# Fitting a nanobody to the helix and strand of a BON domain

This site on a bacterial BON domain-containing protein poses a mixed chemical problem. A helix offers small polar side chains, a leucine and an arginine, while a nearby strand offers an aspartate and exposed backbone. A binder has to cover nonpolar surface, accommodate charges of both signs and replace the hydrogen bonds that water would otherwise make. All structures and binding outcomes described here were computed, not measured.

Target sequence: MVVGGAAGGGYYVGKDQRSVGQISDDTAITARINSHYLRDPDIKSRDIDVDTYQGVVTLHGTVPSTQALGRAIAIAKATKGVKQVVSKLSVAPGQ

Starting nanobody sequence: QVQLVESGGGLVQAGGSLRLSCAASGSTFGYIVRGWYRQAPGKQRELVATIEDDGDIEYADSVKGRFTISRDNAKNTVYLQMNSLKPEDTAVYYCRHGIIRGNRGYSYWGQGTQVTVSS

Residues are numbered sequentially along each chain, not by an antibody scheme. In the starting model, the binder's CDR2 and framework gathered around the target's Arg39, while CDR3 reached from the helix to the strand. Each mutant was made from the best design so far and compared with it.

## CDR3 against the helix

Ile100Val was predicted to be helpful. The binder's isoleucine had rested against the target's Ala31, Asn34, Ser35 and Leu38. Valine, one carbon smaller, kept the contacts with Ala31, Asn34 and Ser35 but no longer reached Leu38, and the binder's Glu52 lost its hydrogen bond to Ser35. Those losses do not explain a gain, although a compact branched side chain may sit more comfortably against this part of the helix. The mutant became the best design so far, and Val100 was carried forward.

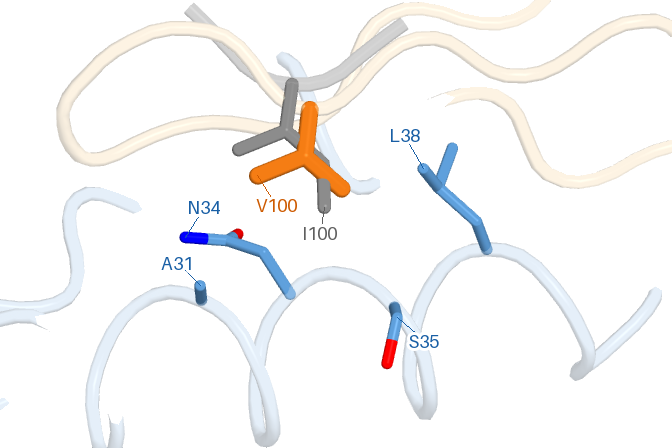
Ile100Val beside the target's Ala31, Asn34, Ser35 and Leu38, with the old side chain in gray, the new one in orange and target residues in blue. The close-ups each come from a single predicted structure, whose polar contacts are dashed; the text follows the consensus of the predictions, so the two can differ.

## CDR2 around the target's Arg39

With Glu52Tyr, the modelled interface deteriorated sharply. The binder's glutamate had formed a salt bridge with the target's Arg39. Tyrosine instead lay against Arg32 and Ser35 and hydrogen-bonded to Ser35, with the nanobody in a different pose. The new contacts apparently could not make up for trading a well-placed negative charge for a bulky, neutral ring.

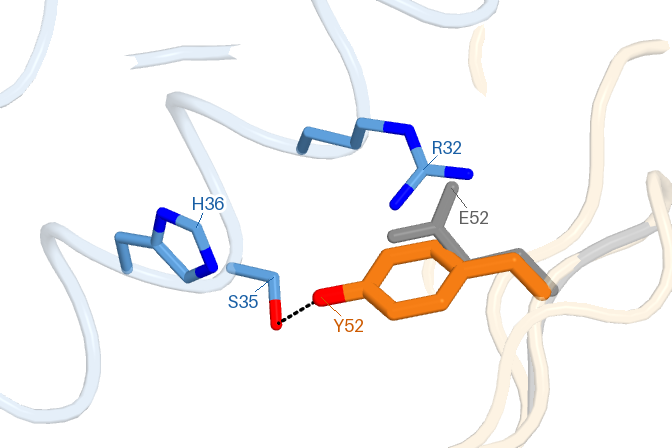
Glu52Tyr with the target's Arg32, Ser35 and His36, the old binder laid onto the new pose.

Thr50Arg was expected to be a much weaker binder. Threonine had only grazed the target's Arg39, whereas the long arginine pressed against it and brought two positive charges close together. The pose shifted, and the binder's framework Tyr37 lost its contact with Arg39 and its hydrogen bonds to the backbone of Leu38 and Arg39. Repulsion and crowding probably both contributed.

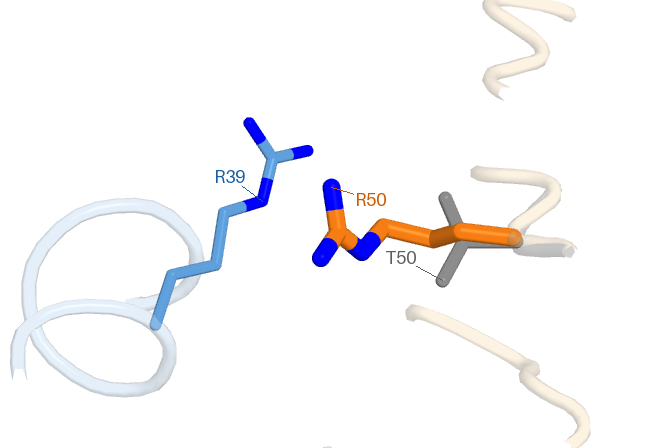
Thr50Arg next to the target's Arg39, the old binder laid onto the new pose.

## The CDR3 backbone at position 105

Gly105Ile was predicted to be very harmful. The binder's glycine had used its backbone to hydrogen-bond with the target's Asn34 and Ser45 and with the backbone of Arg46. With isoleucine, no reliable binding pose emerged. Glycine lets a chain approach its partner closely and adopt angles that are difficult for other residues, and either property could have mattered here.

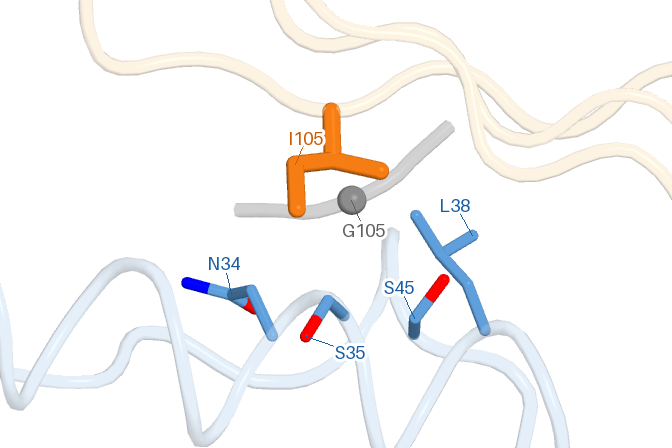
Gly105Ile laid onto the earlier design's pose, with the target's Asn34, Ser35, Leu38 and Ser45.

The modelled interface also deteriorated severely with Gly105Ser, which could not be placed on the target with confidence. Serine is small and polar, so the trouble with isoleucine was unlikely to be just its bulk or greasiness. Even a short side chain seemed incompatible with the backbone bonds that glycine made.

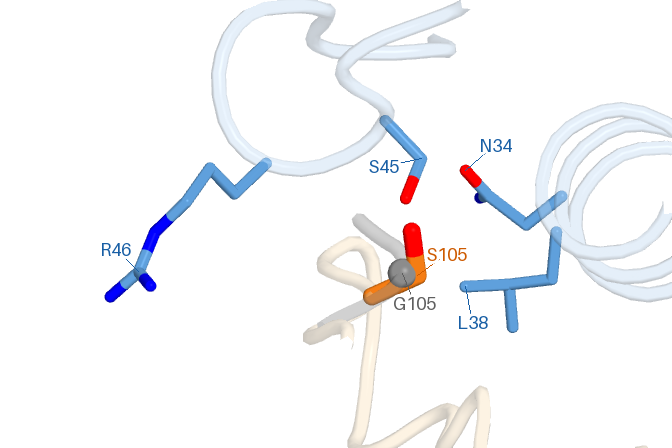
Gly105Ser laid onto the earlier design's pose, with the target's Asn34, Leu38, Ser45 and Arg46.

Gly105Val gave a far weaker predicted binder, again without a dependable pose. Valine branches right next to the backbone, which restricts its angles and would put methyl groups where the loop had approached the target's Asn34 and Ser45.

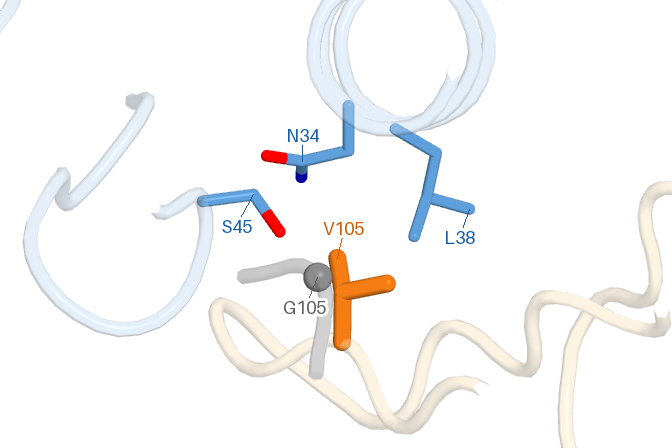
Gly105Val with the target's Asn34, Leu38 and Ser45.

## The base of CDR3

Arg96His made the modelled interface much worse. The binder's arginine had lain against the target's Leu38 and donated hydrogen bonds to the backbone of Leu38 and Asp40. Histidine only brushed Ser35 and Leu38, and the pose moved. The binder's Tyr31 gained contacts with the target's Ala28 and Ala31, and its Glu52 with Arg32. However, the binder's Val33 left Leu38, and its Tyr37 lost the backbone hydrogen bonds to Leu38 and Arg39. A short, rigid ring may have fitted poorly in a space occupied by a flexible chain.

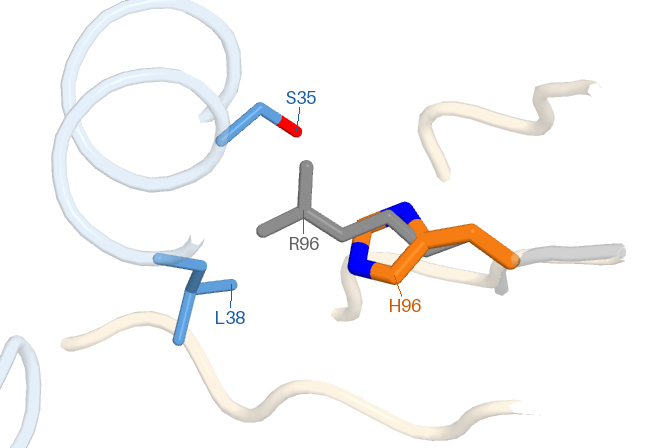
Arg96His with the target's Ser35 and Leu38, the old binder laid onto the new pose.

## CDR3 between the strand and the helix

Arg104Ile was expected to weaken binding greatly. The binder's arginine had rested on the target's Asp49, formed a salt bridge with it and hydrogen-bonded to the backbone of Arg46. An isoleucine side chain can supply neither the charge nor the hydrogen bond, which plausibly explains why no convincing pose was found.

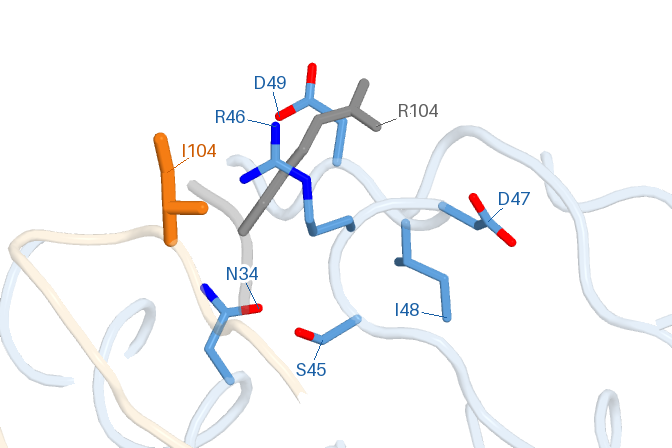
Arg104Ile with the target's Asn34 and the stretch from Ser45 to Asp49.

Val100Leu was predicted to do serious harm. Valine had fitted against the target's Ala31, Asn34 and Ser35, but the leucine mutant had no trustworthy pose. Size alone cannot account for this, because the original isoleucine is as large as leucine. Valine and isoleucine both branch at the first side-chain carbon and leucine branches one carbon farther out, so shape was probably what counted.

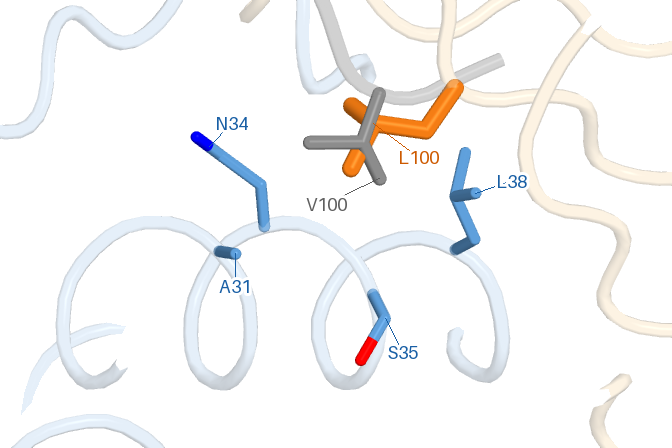
Val100Leu with the target's Ala31, Asn34, Ser35 and Leu38.

With Gly105Leu, the modelled interface deteriorated badly, and no credible arrangement replaced glycine's bonds to the target's Asn34, Ser45 and Arg46. Moving the branch away from the backbone, relative to valine or isoleucine, did not appear to relieve the problem.

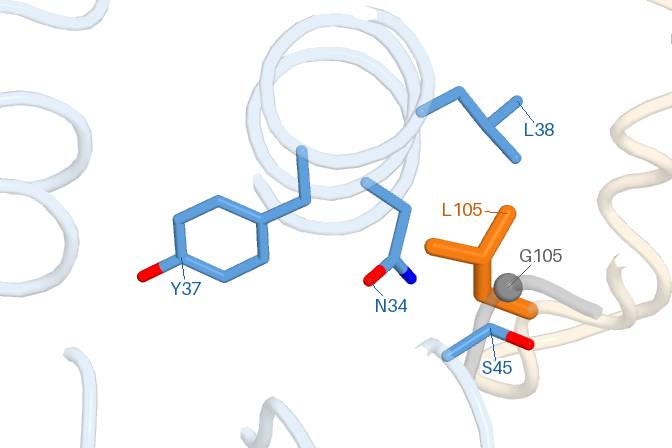
Gly105Leu with the target's Asn34, Tyr37, Leu38 and Ser45.

Gly105Arg was expected to be a far weaker binder, and its placement was likewise uncertain. A flexible side chain can sometimes bend out toward solvent, but its first carbon still needs room where glycine had only a hydrogen.

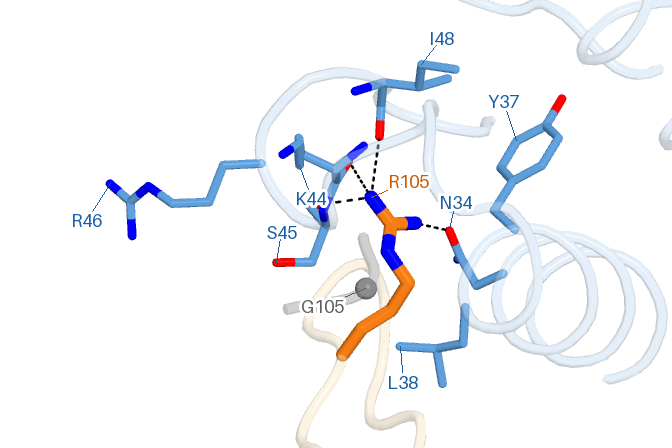
Gly105Arg with the target's Asn34, Leu38, Lys44, Ser45 and Arg46.

Gly105Glu, carrying the opposite charge, was also predicted to be highly harmful and yielded no reliable pose. A negative group might seem suited to the neighbourhood of the target's Arg46, but glycine's bond there had been to the backbone. Nonpolar, polar and charged replacements had all fared alike, which suggested a need for glycine's geometry.

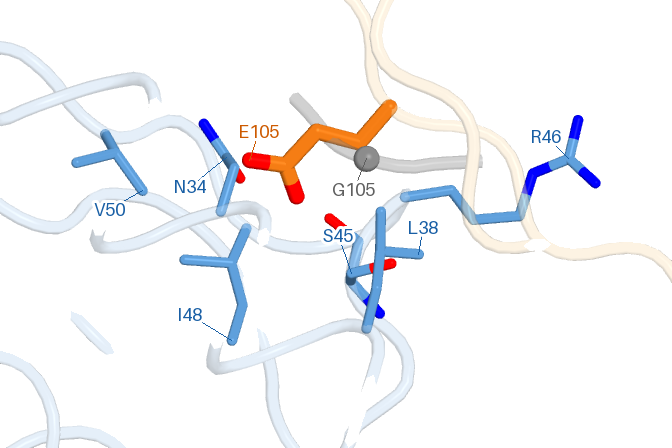
Gly105Glu laid onto the earlier design's pose, with the target's Asn34, Leu38, Ser45, Arg46, Ile48 and Val50.

Asn103Trp caused a large deterioration in the modelled interface, leaving no well-defined pose. The binder's asparagine had nestled against the target's Asp49 and Val50, while its backbone hydrogen-bonded to Asn34 and to the backbone of Val50. It thus linked helix and strand. Tryptophan has the same backbone groups, but its large ring system may have kept them from reaching their partners.

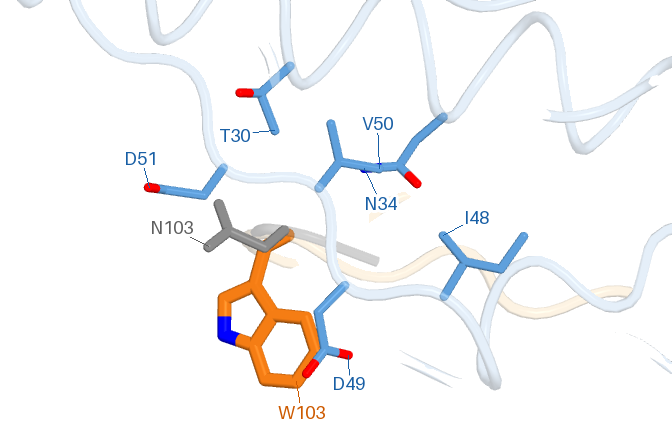
Asn103Trp with the target's Thr30, Asn34, Asp49, Val50 and Asp51.

## Small residues near the target's Leu38 and Arg39

Thr50Ser was predicted to be strongly harmful. Serine, like threonine, made only glancing contact with the target's Arg39, and the one loss elsewhere was the contact between the binder's Val100 and the target's Ser35. These changes do not explain so large an effect. Threonine's methyl group may help position its neighbours, and since arginine also fared badly, a close fit in size could matter here.

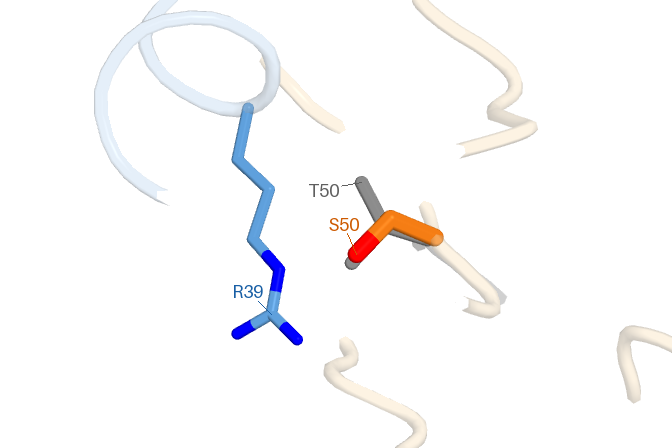
Thr50Ser next to the target's Arg39.

Gly98Leu was expected to be a weaker binder. The CDR3 glycine had hardly reached the target's Leu38, and leucine made a new contact with Arg39 as the pose shifted. The binder's Tyr31 met the target's Ala31, its Val100 reached Leu38, and its Asp54 formed a salt bridge with Arg32. In exchange, the binder's Val33 lost Ser35 and Leu38, and its Tyr37 lost the hydrogen bond to Leu38's backbone. Filling the apparent space seems to have displaced more useful contacts.

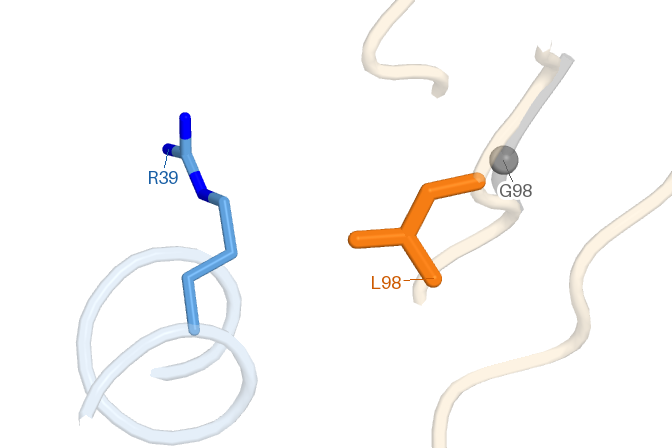
Gly98Leu next to the target's Arg39, the old binder laid onto the new pose.

## CDR3 at the strand edge and at the end of the helix

With Asn103Tyr, the modelled interface deteriorated greatly, and the nanobody had no dependable position on the target. Tyrosine's hydroxyl can form hydrogen bonds, but it lies at the far end of a rigid ring. As with tryptophan, the likely difficulty was fitting an aromatic group where a compact amide had sat against the target's Asp49 and Val50.

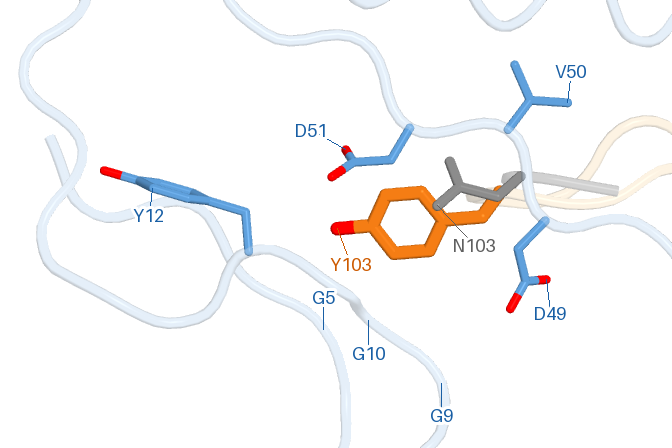
Asn103Tyr with the target's Asp49, Val50 and Asp51, along with Gly5, Gly9, Gly10 and Tyr12.

Arg96Met improved the modelled interface. Methionine gave up arginine's hydrogen bonds to the backbone of the target's Leu38 and Asp40 and touched Leu38 only lightly, so the contacts do not account for the gain. One possibility is that it removed a positive charge near the target's Arg39 while keeping a slender, flexible chain. Histidine is also mostly neutral but lacks that shape, which would fit its opposite result. Met96 joined Val100 in the best design so far.

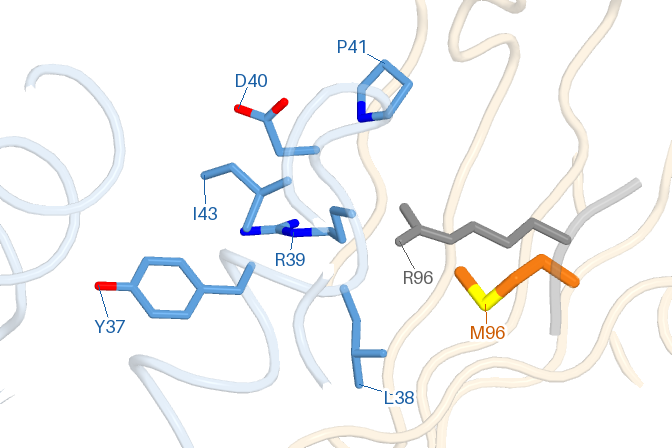
Arg96Met with the target's Tyr37, Leu38, Arg39, Asp40, Pro41 and Ile43.

## The outer edge of CDR2

Glu58Trp was predicted to be harmful. The binder's glutamate had formed a salt bridge with the target's Arg39. Tryptophan instead settled against Gly10, Tyr11 and Tyr12, near the start of the target chain, and the pose shifted. The binder's Ile57 gained a backbone hydrogen bond with the target's Val13, and its Ile32 met Asn34 and Leu38. Meanwhile, the binder's Tyr37 lost its hydrogen bond to Arg39's backbone, and its Asn103 lost one to Asp49. Contact with a glycine-rich, possibly flexible segment seemed a poor exchange for these polar interactions.

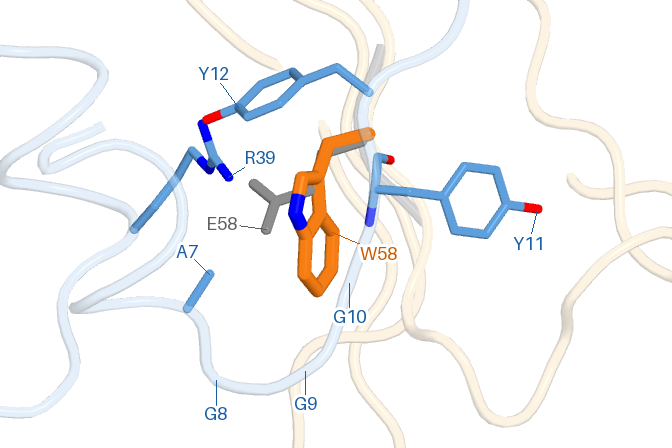
Glu58Trp with the target's Arg39 and the stretch from Ala7 to Tyr12, the old binder laid onto the new pose.

## What this target wants from a binder

The best design overall was Ile100Val + Arg96Met. It was expected to be a much stronger binder than the starting nanobody, although its modelled interface carried only moderate confidence.

Final nanobody sequence: QVQLVESGGGLVQAGGSLRLSCAASGSTFGYIVRGWYRQAPGKQRELVATIEDDGDIEYADSVKGRFTISRDNAKNTVYLQMNSLKPEDTAVYYCMHGIVRGNRGYSYWGQGTQVTVSS

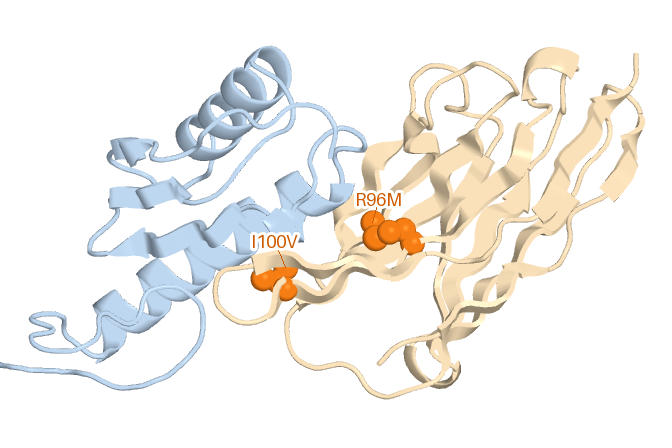
The whole final complex, with the target in pale blue, the binder in pale orange and the side chains that differ from the start as orange spheres.

Around the target's Arg39, the predictions favor negative charge. The binder's Glu52, Asp56 and Glu58 formed salt bridges with it, while Val33, Leu47 and Thr50 lay against it and Tyr37 hydrogen-bonded to its backbone. Of these, only positions 50, 52 and 58 were varied, and each did best with its original residue.

Along the strand and the stretch leading into it, they favor a close-fitting CDR3: compact, polar Asn103 against the target's Asp49 and Val50, positive Arg104 paired with Asp49, and glycine at 105 for backbone bonds to Asn34, Ser45 and Arg46. Against the helix, they favor a small, branched valine at the binder's position 100, glycine at 98 and a flexible, neutral methionine at 96.

The changes to avoid, according to these models, are any side chain at 105, aromatic rings at 52, 58 or 103, histidine at 96, leucine at 98 or 100, arginine or serine at 50, and a nonpolar replacement for Arg104. New contacts did not pay off when they moved the nanobody out of its pose, and both predicted gains came from slimmer side chains that touched the target less.